# Designing a minibinder for the Stabilin-1 FAS1 domain

A phenylalanine sits beside a tryptophan on a helix of the mouse Stabilin-1 FAS1 domain, giving this site an aromatic patch. The binder is a 73-residue miniprotein with three helices.

Target sequence: YGDIIQELEANAHFSAFSQWFKNSSITLPADSRVTALVPSESAIRRLSLEDQAFWLQPKMLPELARAHFLQGAFSEEELARLNGQQVATLSATTRWQIHNISGKVWVQNATVDVPDLLATNGILHIVSQVL

Starting binder: SAIRRFMNRVFSGVFEPVLARAGRRRRRRLRRRFRRKFRRIFRRFIRGEFDDYEEFAEEVRELLEELEEEVDQ

All structures and changes in binding described here come from prediction, with nothing measured. Each step makes one or more substitutions in the parent sequence, the best design up to that point.

## The aromatic patch and the T93 loop

Step 1 is Y53->F in binder helix 3, where the tyrosine lies against target E63 and T93 and hydrogen-bonds to T93. The modelled interaction gets weaker, and the parent keeps Y53. Phenylalanine touches both target residues but has no hydroxyl for the hydrogen bond, which probably accounts for the loss.

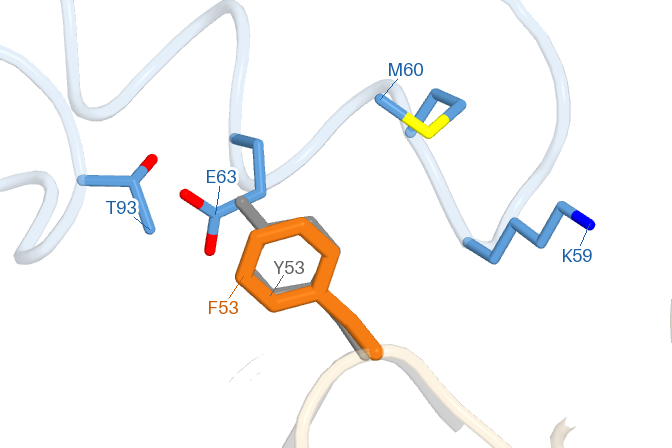
Y53->F near target K59, M60, E63 and T93, with the old side chain in gray, the new one in orange and target residues in blue. Here and below, any dashes link polar atoms that lie close in one sampled model; only those that persist from model to model count as bonds in the text.

Step 2 makes F6->L in binder helix 1, replacing a ring that contacts target F54, W55 and M60. The variant scores far above the parent sequence and takes its place. L6 still meets F54 and W55, while M60 now rests against binder Y53, and the backbone of binder F45 loses a hydrogen bond to target K59. A smaller hydrophobic side chain may fit the aromatic patch more easily and let helix 3 settle against M60.

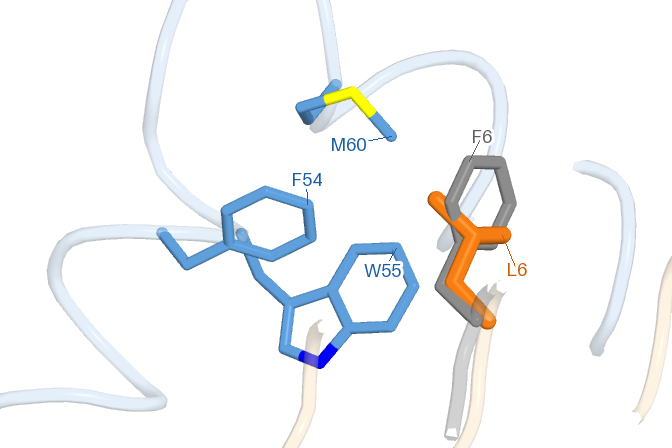
F6->L beside target F54, W55 and M60.

In step 3, A57->I enlarges a binder helix 3 residue that only grazes target T93. The modelled interaction becomes much weaker, so A57 stays. Isoleucine makes fuller contact with T93, but binder Y53 stops packing there and binder R9 loses its hydrogen bond to the backbone of target L131. The added bulk seems to crowd an arrangement that alanine leaves room for.

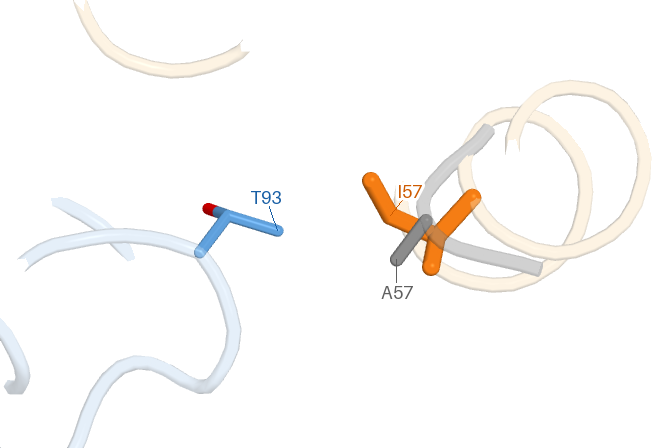
A57->I next to target T93.

## Helix 1 and the surface around W96

Step 4 is R9->N. This arginine in binder helix 1 lies along target W55 and W96 and hydrogen-bonds to the L131 backbone. The variant scores above the parent, and N9 is carried forward. Asparagine keeps only the W96 contact, and the salt bridge from binder R5 to target D51 also disappears. These lost contacts do not explain the gain, though a short, neutral side chain may be easier to accommodate here.

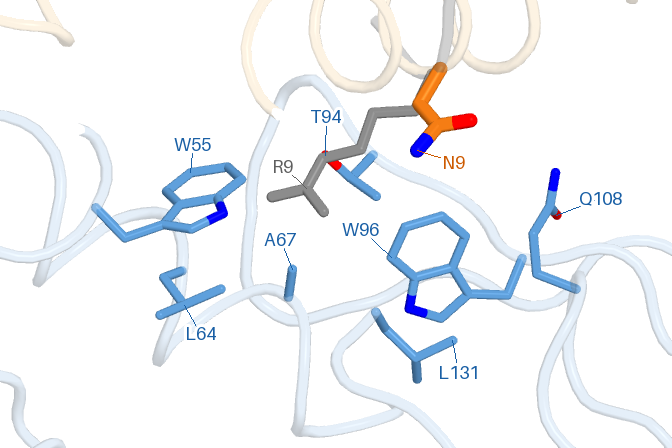
R9->N among target residues including W55, T94, W96 and L131.

Step 5 makes V18->A farther along binder helix 1, at a position with no lasting target contact. It scores far below the parent and is dropped. The prediction cannot place this binder reliably on the target. Valine may support the binder's own fold, but the interface contacts offer no explanation.

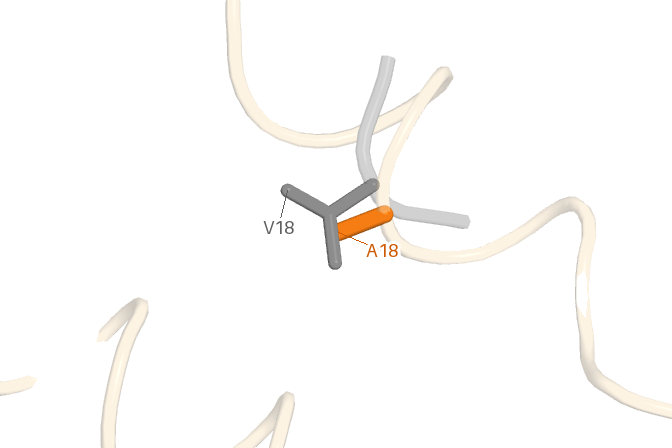
V18->A, with no target residue near enough to draw.

Step 6 combines R5->K, L6->Y and Y53->I. In the parent, binder R5 brushes target N109 and V130, L6 meets F54 and W55, and Y53 spans M60, E63 and T93, hydrogen-bonding to T93. The modelled interaction gets much weaker, and none of the three is kept.

Binder K5 hydrogen-bonds to the V130 backbone, Y6 covers F54, W55 and M60 while bonding to T93, and F45 regains its backbone bond to target K59. I53, however, touches only E63. Losing the tyrosine at 53 may outweigh the new bonds, although the three effects cannot be separated.

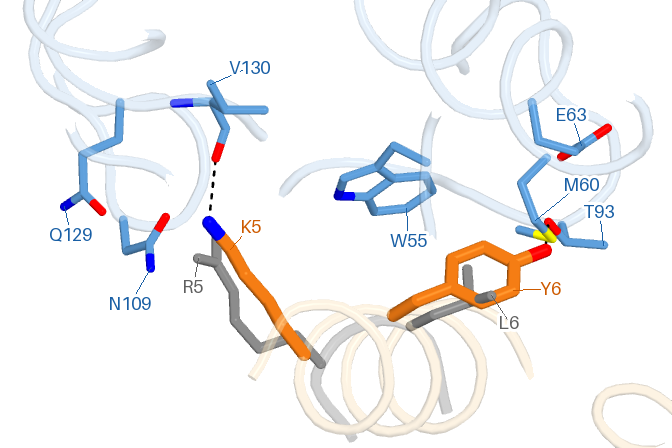
L6->Y and R5->K with target residues including W55, M60, T93, N109 and V130.

## The K59 and T93 loops and their surroundings

Step 7, R61->E, reverses a charge in binder helix 3 at a residue with no persistent partner on the target. The variant scores level with the parent, which retains R61. Glutamate finds no partner either, suggesting that charge here matters little.

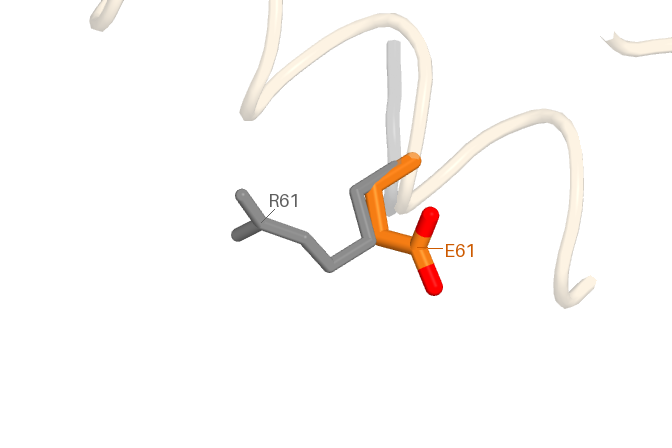
R61->E, with no target residue within drawing range.

Step 8 makes F45->W in binder helix 2, where phenylalanine rests against target K59 and M60. The result scores far below the parent and is set aside. No dependable bound arrangement emerges. The larger indole ring may not fit the space beside those two residues.

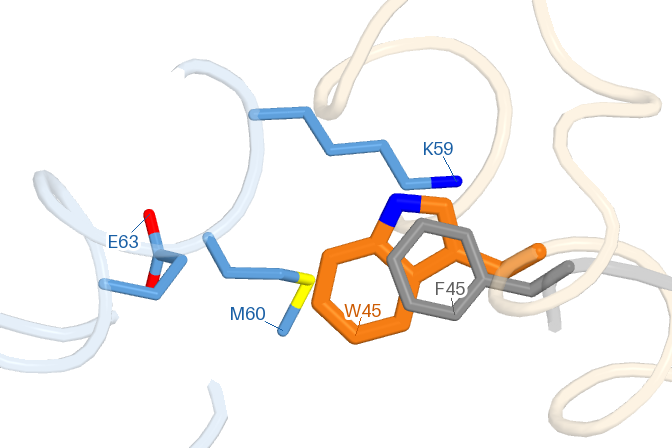
F45->W beside target K59, M60 and E63.

In step 9, G13->Y adds a ring to binder helix 1 where glycine just skims target Q86 and R95. The modelled interaction weakens greatly, and G13 remains. Tyrosine lies across target T93, T94 and R95, and the backbone bond from binder F45 to K59 returns. However, binder N9 parts from target W96 and binder V14 from T93, so the ring probably wedges helix 1 away from its seat.

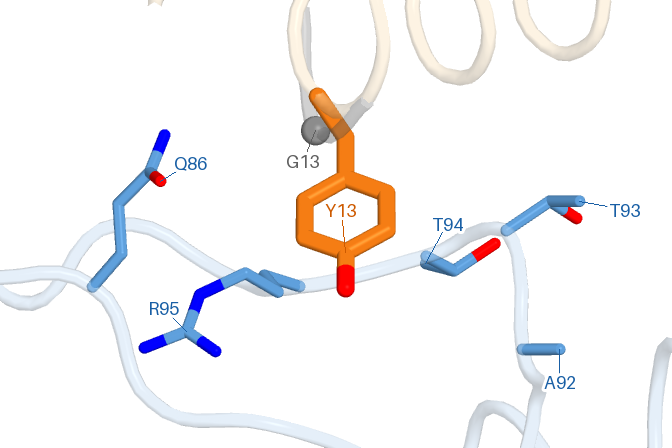
G13->Y near target Q86, A92, T93, T94 and R95.

Step 10 is Y53->A, at the binder tyrosine that contacts target M60, E63 and T93 and hydrogen-bonds to T93. It scores far below the parent and is discarded. The binder's position on the target becomes uncertain. Alanine lacks both ring and hydroxyl, and the larger loss than with phenylalanine suggests that the ring matters too, although the two steps have different parents.

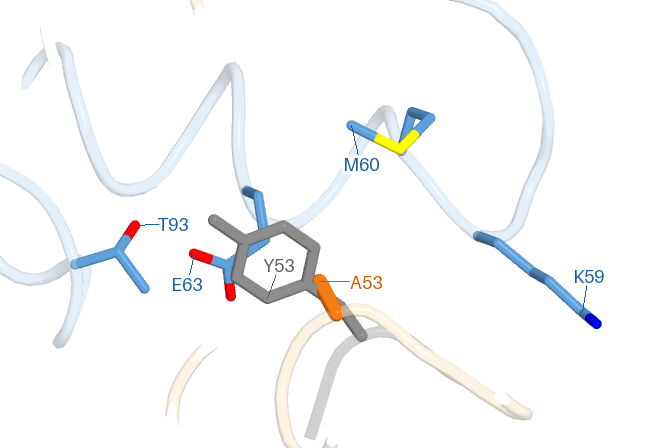
Y53->A with target K59, M60, E63 and T93.

Step 11 brings together S1->K, L6->I and G13->D. Binder S1, at the chain's start, lightly touches target D51, L6 sits against F54 and W55, and G13 grazes Q86 and R95. The combination scores far below the parent, which stays unchanged. There is no reliable complex from which to read contacts. Isoleucine's branching near the backbone or aspartate's charge in a close space could contribute, but neither is tested alone.

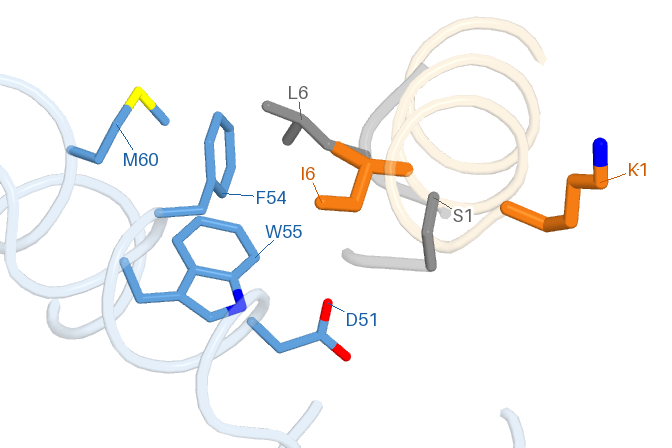
L6->I and S1->K laid onto the parent's pose, with target D51, F54, W55 and M60.

## The surface from F54 to E63

Step 12 combines I3->P, R26->L and F45->L. Binder I3, early in helix 1, contacts target F54. In binder helix 2, R26 has no regular target contact, while F45 meets K59 and M60. The modelled interaction gets stronger, and all three substitutions enter the parent sequence.

P3 still touches F54, L26 stays clear of the target, and L45 keeps only M60. Target K59 now hydrogen-bonds to the backbone of binder G48. Proline is often tolerated in a helix's first turn, and the smaller residue at 45 may let the following loop approach K59, but no single substitution can be credited.

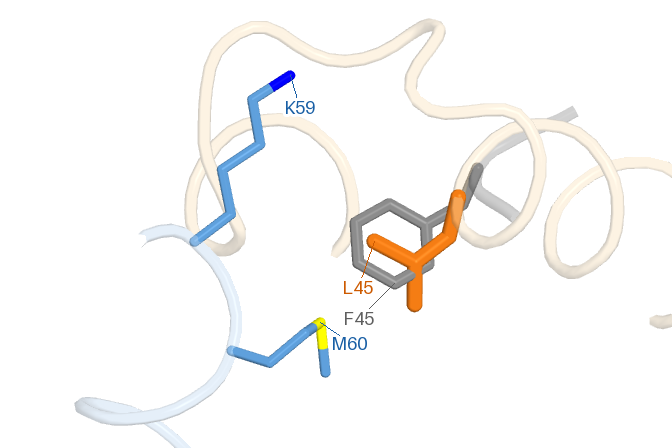
F45->L beside target K59 and M60.

Step 13 makes Y53->P, replacing the binder ring that lies over target M60, E63 and T93 and the hydroxyl that bonds to T93. The modelled interaction is much weaker, so tyrosine stays. Proline merely brushes target K59, while binder N9 gains a hydrogen bond to target Q108. That bond apparently cannot make up for the tyrosine's lost contacts.

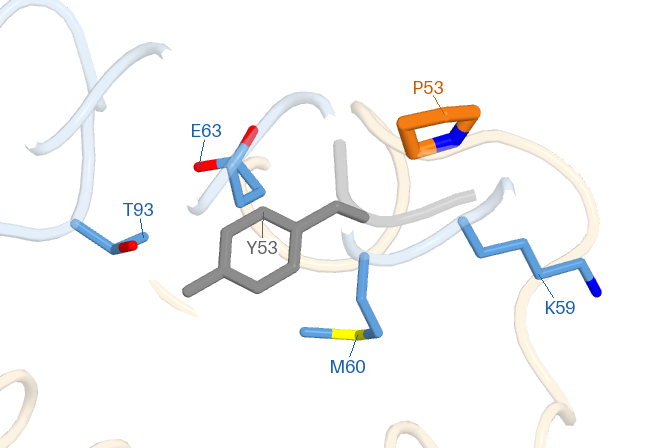
Y53->P near target K59, M60, E63 and T93.

Step 14 is D52->N in the binder loop before helix 3, where aspartate makes only glancing contact with target K59. The modelled interaction is essentially unchanged, and D52 is retained. Asparagine touches K59 just as lightly, so the negative charge appears to contribute little despite the nearby lysine.

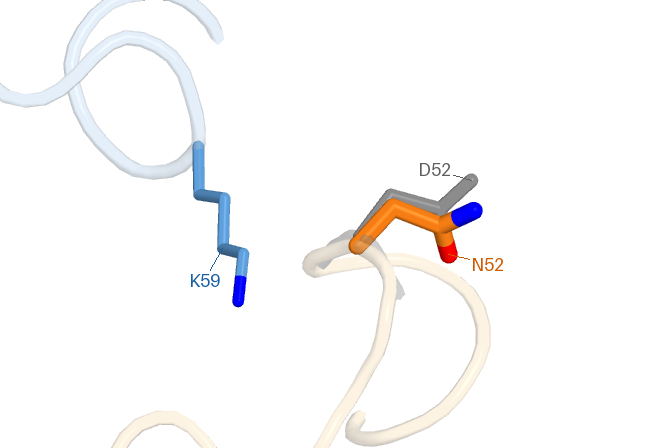
D52->N next to target K59.

Step 15 joins P3->M, S12->Y and Y53->K. Binder P3 rests on target F54, S12 in helix 1 skims Q86, and Y53 holds its contacts with M60, E63 and T93. The variant scores far below the parent and is not carried forward. Its placement on the target is unresolved. Losing Y53 is a plausible cause given the single substitutions there, but the other two changes may also contribute.

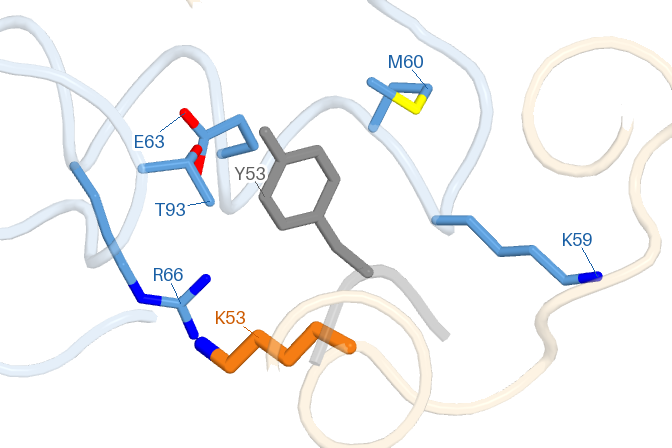
Y53->K laid onto the parent's pose, with target K59, M60, E63, R66 and T93.

Step 16 makes Y53->R alone, again at the binder residue that covers target M60 and E63 and packs and bonds with T93. This scores far below the parent, which keeps Y53. The prediction gives no trustworthy bound position. Arginine could in principle pair with E63, but a flexible, charged chain seems a poor replacement for a flat ring tipped with a hydroxyl.

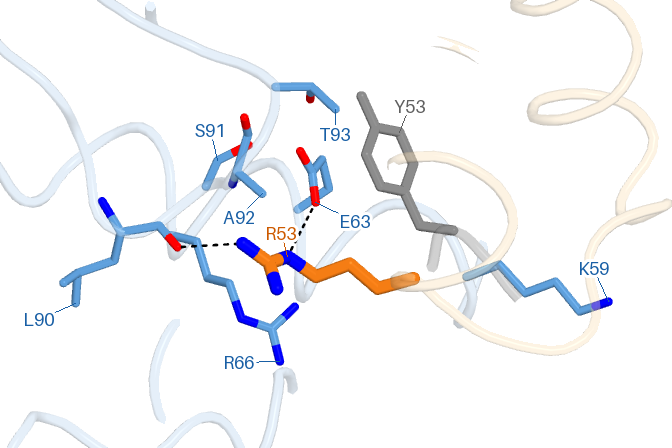
Y53->R among target residues including K59, E63, R66 and T93.

## The interface as a whole

The best design is the one from step 12. It carries I3->P, F6->L, R9->N, R26->L and F45->L, scores far above the start, and has a confidently predicted interface.

Final binder: SAPRRLMNNVFSGVFEPVLARAGRRLRRRLRRRFRRKFRRIFRRLIRGEFDDYEEFAEEVRELLEELEEEVDQ

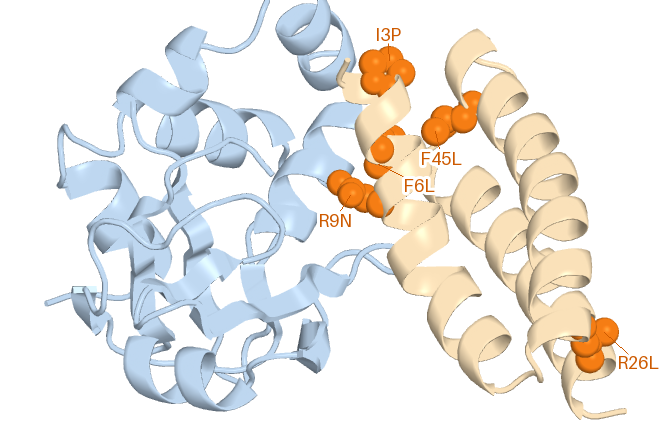
The final complex, with the target in pale blue, the binder in pale orange and side chains that differ from the start as orange spheres.

At target F54 and W55, the predictions favor compact nonpolar side chains. Binder A2 and L6 touch both rings, P3 and I46 add to the cover on F54, and the A2 backbone hydrogen-bonds to target D51. Leucine at 6 gives the clearest single gain. Farther along binder helix 1, asparagine is preferred to arginine at 9 against target W96, V10 and V14 meet T93, and R5 bonds to the V130 backbone.

Across target M60, E63 and T93, the predictions favor tyrosine at binder position 53 over every replacement tried, probably for both its ring and its hydroxyl. Binder L45 shares M60, though its benefit is seen only in combination. The backbones of binder G48 and F50 hydrogen-bond to target K59, and binder E54 forms a salt bridge with target R66.

The predictions disfavor added bulk at binder positions 13, 45 and 57, as well as trimming V18 to alanine, while the charge changes at 52 and 61 make little difference. They favor keeping Y53 in place and surrounding it with side chains small enough to preserve the neighboring contacts.